Side-chain changes in a minibinder against Bacillus dUTP diphosphatase

The binder covers a largely helical surface of Bacillus dUTP diphosphatase, where aromatic and aliphatic side chains are interspersed with charged ones. It is a 65-residue minibinder with two helices joined by a loop.

Target sequence: MQKRRSPREVILEEYVDGFHFILSLGLYIEYDRYIDEIKNHYRSNSHNYRYSSLTKQFIMIYDAALNFAIRDALYKKLFTLYLCLGDMLGFTHAEIGQAYMKKNEVNHQRQDFS

Starting binder: MSKIDVDEMFELPKELNPKIRKEIESGSPPEHKSIKDVLIAALKAIEKLEKEFVENVLSGKFKPN

This is the structural model for those sequences.
């Protein structure tokens, strides 16, 4: 029988999937040219973008994502809101980074093995 | 001194950007790689995360901070 992932593992994997797309959106604004600005925005504003409930946090992320399509200057806000969501779900940045790298490596290795 | 987690997360895309860019530029599948397509994919991924969260919190299987 297949091994079931814990609810925490399932949520972390879905969070990492979303994180991948947040980073992919960053490619369209060449965020590597603005990475220091994005880091500074997160460090300066993370406590201000942590809303009173996870439901509100999701709503604010949807709002930022939709407005990003109009004004790419909102990418910093979207990125900050998404990292704050991870903190609110109880994930450390180390966990997120490790899960992201593991998922990316597994996908490549699977494809290469076929 | 050891706030490396945030910095490390910001460095992940630099390591993967050439691969991601190549996949976008290859265009083998029809043009779902426009910024609109990536945005729609992002919104769907976030919606899926919210659904998993709601289902697991309501069932008592997961307790957020």
């Amino acid at each position: 029988m297949q091994k079931r992932r814990s609810p925490r593992e399932v949520i972390l994997e879905e969070y990492v999937d979303g994180f991948h797309f947040i980073l992919s959106l960053g490619l369209y604004i060449e965020y590597d040219r603005y990475i220091d600005e994005i880091k500074n925005h997160y460090r300066s504003n993370s406590h201000n973008y942590r809303y009173s409930s996870l439901t509100k946090q999701f709503i604010m992320i949807y709002d930022a994502a939709l407005n990003f399509a109009i004004r790419d200057a909102l990418y910093k806000k979207l990125f900050t809101l998404y990292l704050c969501l991870g903190d609110m779900l109880g994930f450390t940045h180390a966990e997120i980074g490790q899960a992201y790298m593991k998922k990316n490596e597994v996908n490549h290795q699977r494809q290469d093995f076929s | 001194m050891s706030k490396i987690d945030v910095d490390e997360m910001f460095e992940l895309p630099k390591e993967l950007n050439p691969k991601i860019r190549k996949e976008i530029e290859s265009g083998s599948p029809p043009e779902h790689k426009s910024i609109k397509d990536v945005l729609i994919a992002a919104l769907k991924a976030i919606e899926k995360l919210e659904k998993e969260f709601v289902e697991n919190v309501l069932s008592g299987k997961f307790k957020p901070n």

All structures and outcomes here are computed predictions, and none has been confirmed by experiment. Each mutant changes binder residues in the baseline, the best design so far, and is compared with it.

1. Under P64I, interaction with the target is predicted to be disfavoured. P64, in the binder's C-terminal loop, rests against target L54, whereas the mutant cannot be placed reliably. Isoleucine is also nonpolar, so proline's backbone constraint may be what matters.

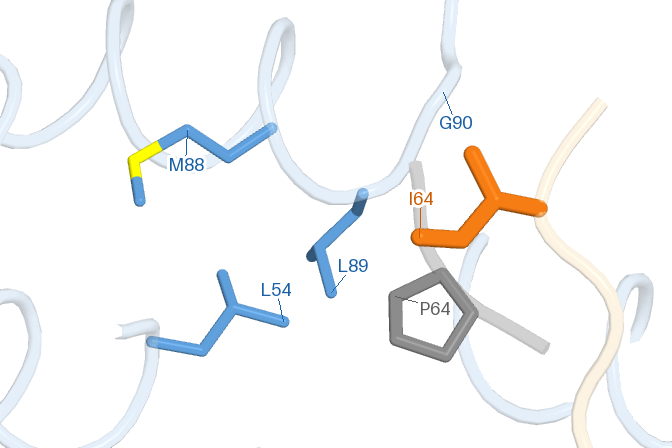
P64I near target L54, M88 and L89, with the old side chain gray, the new one orange and target residues blue. Dashes in these pictures mark polar contacts in a single prediction; some don't hold up in repeat predictions, and the text doesn't count them.

2. The mutant with K19E, I35R and A45S is judged worse in predicted binding. In the baseline, K19 has no stable partner, while I35 and A45 of helix 2 meet target Y28 and F21, respectively. No dependable complex emerges. A charge at nonpolar position 35 is a plausible cost, but that change is not isolated.

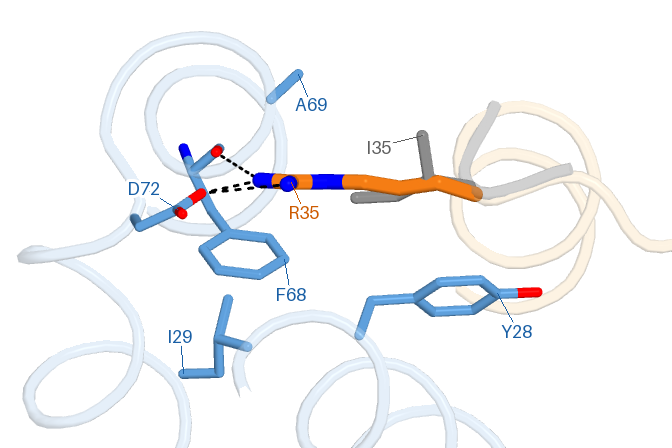
I35R near target Y28, F68 and A69.

3. Following F10Y, K14R and L16E, modelled binding is about unchanged. Along helix 1, Y10 keeps target I35 but trades I38, K39 and F79 for L23, L27, D32 and a hydrogen bond to Y75. R14 gains a salt bridge to target D32, and E16 exchanges packing on target Y100, M101 and N104 for a hydrogen bond to H20. Gains and losses may cancel, and the baseline stands.

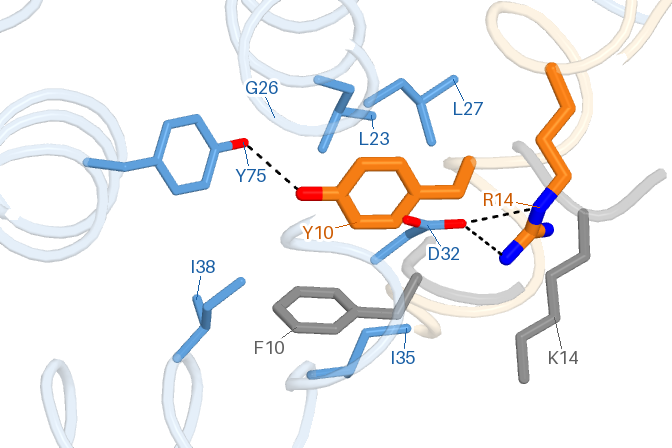
F10Y and K14R near target L27, D32, I35 and Y75, with the old binder laid onto the new pose.

4. E50L is expected to disfavour binding. E50 in helix 2 lies against target F58 and hydrogen-bonds to Y62. Leucine cannot make that bond, a possible reason why the mutant has no well-defined placement.

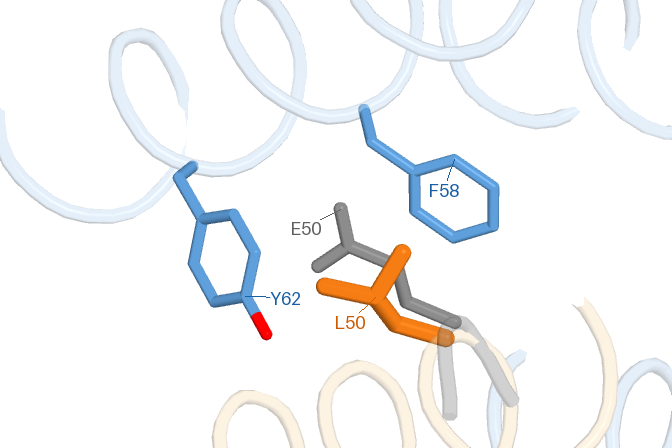
E50L beside target F58 and Y62.

5. With V6A, L12A and I20P, predicted binding is worse than the baseline's. The original helix 1 residues cover target Y42 (V6), Y100 and M101 (L12), and L27 (I20). The new contacts are unresolved, but alanine offers less packing surface and proline may disrupt the helix.

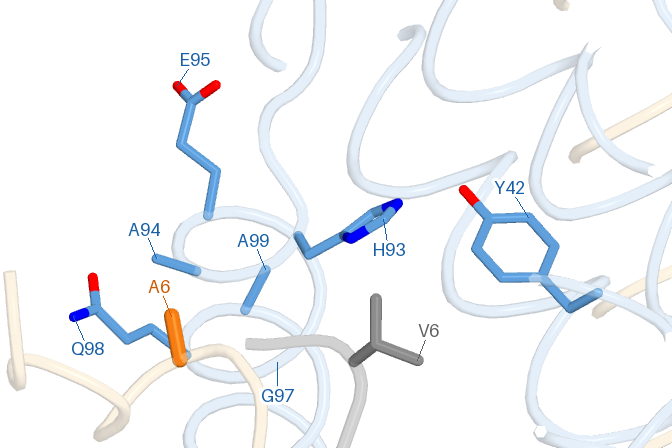
V6A with target Y42 and H93, the mutant laid onto the earlier design's pose.

6. Following I20Y, K48W and F62Q, the complex shows greatly impaired predicted binding and an uncertain geometry. The changes replace I20 against target L27, the K48 salt bridge to target E14, and the F62 ring against target R8 and I11. Added bulk, lost charge or lost aromatic packing could each contribute.

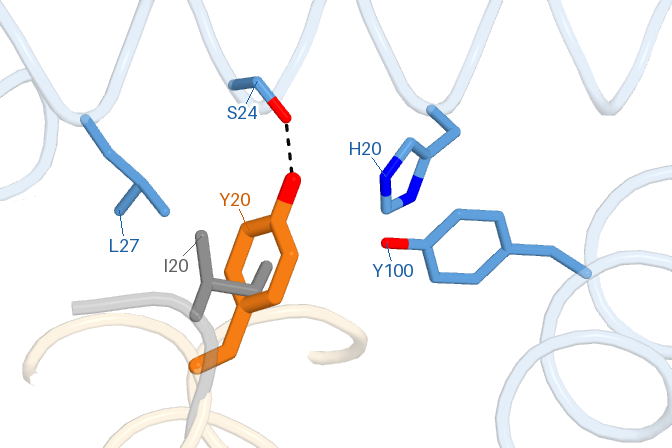
I20Y near target H20, S24, L27 and Y100.

7. Under S34K, the modelled interaction is disfavoured. S34, in the binder's connecting loop, only grazes target Y28, and the mutant yields no trustworthy arrangement. The contacts do not explain the loss.

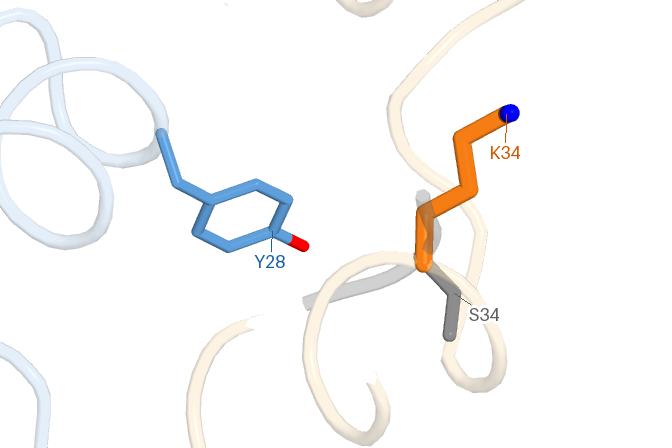
S34K beside target Y28.

8. The combination of E11F, L12R and L49G is judged far worse in computed binding. E11 has no consistent contact, L12 meets target Y100 and M101, and L49 sits among target I11, E14, Y15, F58 and L89. Glycine would vacate that pocket and might loosen helix 2, although the mutant's position is uncertain and the changes cannot be separated.

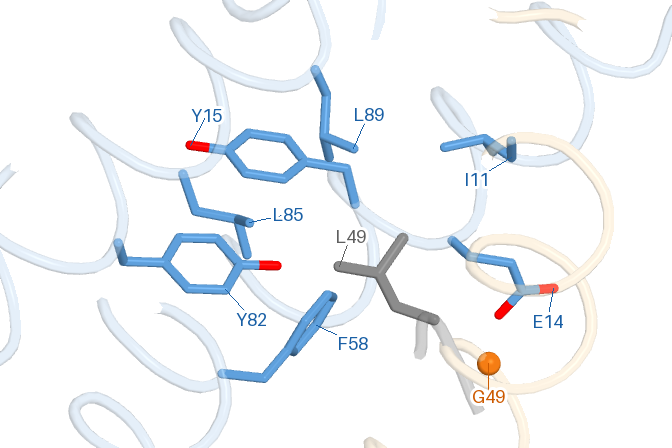
L49G among target I11, Y15, F58 and L89, the mutant laid onto the earlier design's pose.

9. Following I4M, S34N and V38T, predicted binding improves, and this mutant becomes the baseline. Near the N-terminus, where I4 has no stable partner, M4 reaches target F19, L83, H93 and I96. N34 sits more fully against target Y28, and T38 retains valine's contacts with target S24, L25 and Y28. Flexible methionine may suit its mostly hydrophobic patch, but no single change can be credited.

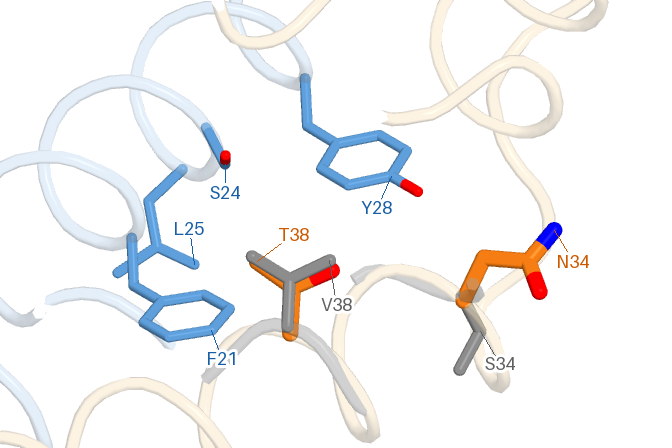
V38T and S34N near target S24, L25 and Y28.

10. Under L43Y, K61R and P64V, interaction is predicted to be strongly disfavoured. L43 in helix 2 brushes target Y62, A65 and L66, while K61 and P64 meet target P7 and L54. No reliable pose results. Tyrosine may crowd its site, and losing P64 may again be costly.

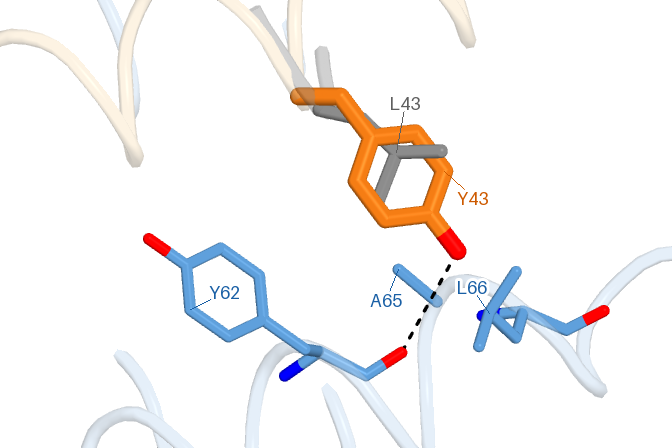
L43Y beside target Y62, A65 and L66.

11. The mutant with M4G, K14N and E50F is far worse in predicted binding, and its placement is unresolved. It removes M4's hydrophobic side chain, the charge with which K14 pairs with target D32 in this baseline, and the E50 carboxylate that bonds to target Y62. The last loss echoes E50L, though all three may count.

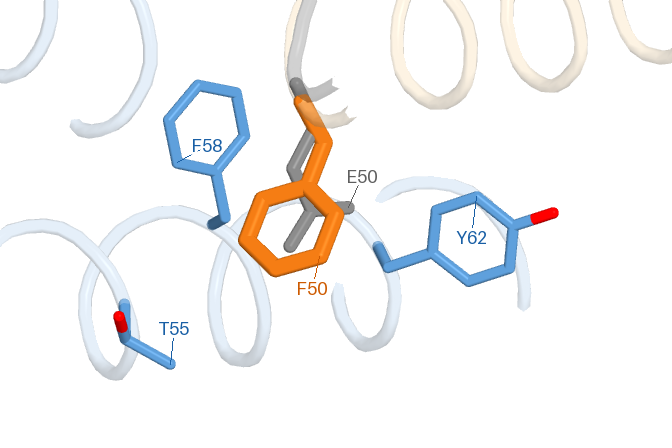
E50F near target T55, F58 and Y62.

12. Following P13V, the complex shows improved modelled binding, and the change is kept. P13 contacts target H20, L23 and L27, whereas valine meets F19, L23, Y31 and I35. Binder K14 also gains a salt bridge to target D36. Removing a proline from within helix 1 restores a backbone NH and may let the helix settle against this hydrophobic surface.

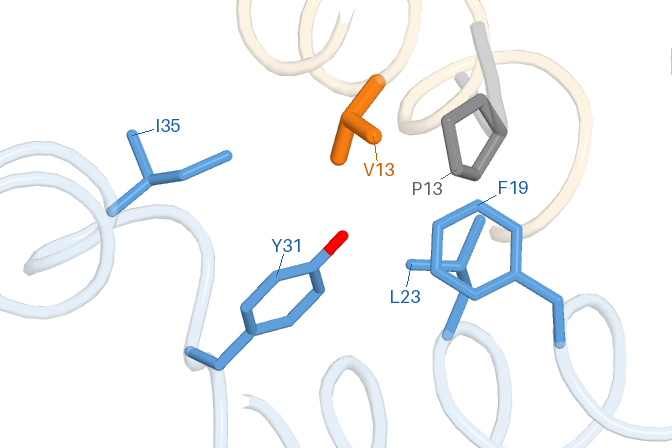
P13V among target F19, L23, Y31 and I35, with the old binder laid onto the new pose.

13. Together, E15K, K19I and A45S are expected to favour binding, and all are carried forward. Position 15 still has no regular partner, I19 gains contact with target M101, and S45 stays against target F21 while hydrogen-bonding to the G18 backbone. Either new contact could help. A45S also occurs in mutant 2, so its own contribution remains unclear.

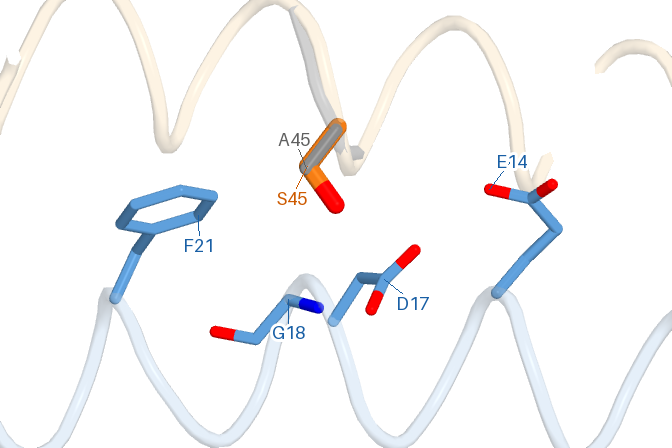
A45S near target D17, G18 and F21.

14. V13W is judged far worse in predicted binding. Valine now touches target L23, Y31 and F79, while tryptophan contacts L23, I35, I38 and F79. Binder S2 and M4 both lose their hydrogen bonds to target D87, suggesting that the large ring fits only by displacing the binder's N-terminus.

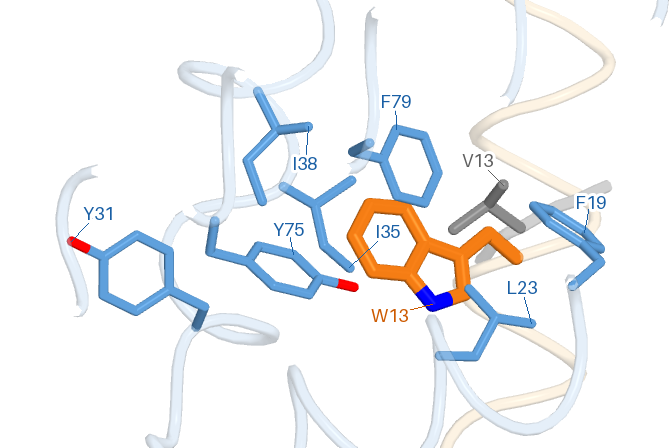
V13W among target L23, Y31, I35, I38 and F79.

15. Following P29L, computed binding improves, giving a new baseline. P29 in the connecting loop has no persistent contact, and leucine only skims target H20. Binder T38 gains a hydrogen bond to target Y28 and S45 meets target D17, but I19 leaves target M101, and binder H32 and N34 lose hydrogen bonds. The benefit may come indirectly from a rearranged loop, as the contacts give no clear explanation.

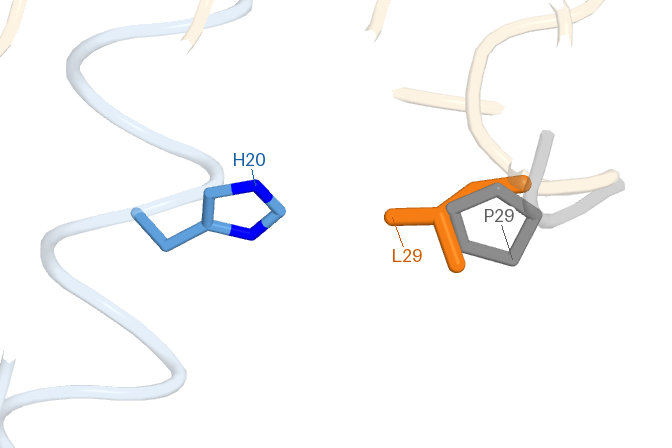
P29L beside target H20.

16. Under N17W, the predicted interaction is disfavoured. N17 in helix 1 touches target L27 and hydrogen-bonds to Y31. Tryptophan spreads over target L23, L27, D32, I35 and F79 and bonds to the L23 backbone, but binder positions 13 and 17 both lose target Y31. Broader packing apparently fails to replace the smaller polar fit.

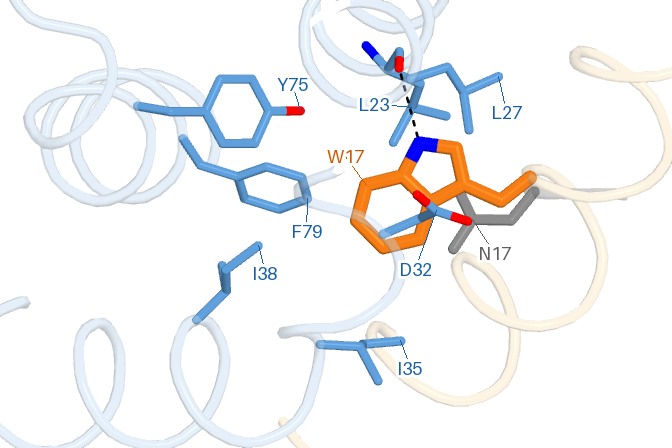
N17W among target L23, L27, D32, I35 and F79.

The best design overall is mutant 15, which carries I4M, P13V, E15K, K19I, P29L, S34N, V38T and A45S. Its predicted binding is far better than the starting binder's, and its interface is modelled with confidence.

Final binder: MSKMDVDEMFELVKKLNPIIRKEIESGSLPEHKNIKDTLIAALKSIEKLEKEFVENVLSGKFKPN

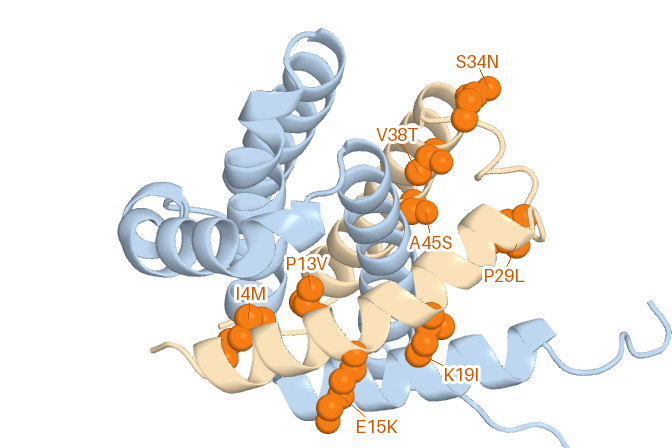
The whole final complex, with the target pale blue, the binder pale orange and side chains that differ from the start as orange spheres.

Against this target, the predictions favour two helices with mainly hydrophobic contact faces. On helix 1, M9, F10, V13, L16 and I20 cover the surface around target F19, L23, F79 and Y100. On helix 2, I35, L39, I46, L49 and F53 run from target Y28 to F58 and L89. Polar contacts supplement this packing: binder D7 with target K39 and R43, N17 with target Y31, T38 with target Y28, E50 with target Y62, and the N-terminus with target D87.

Single changes give the clearest predicted preferences: compact valine over proline or tryptophan at 13, asparagine over tryptophan at 17, leucine over proline at 29, serine over lysine at 34, glutamate over leucine at 50, and proline over isoleucine at 64. Binder M4, K15, I19, N34, T38 and S45 are supported only in combination. The predictions argue against oversized rings at 13 and 17 and against removing the polar group at 50. Less certainly, they disfavour truncating hydrophobic residues such as L49 or putting a charge at 12 or 35.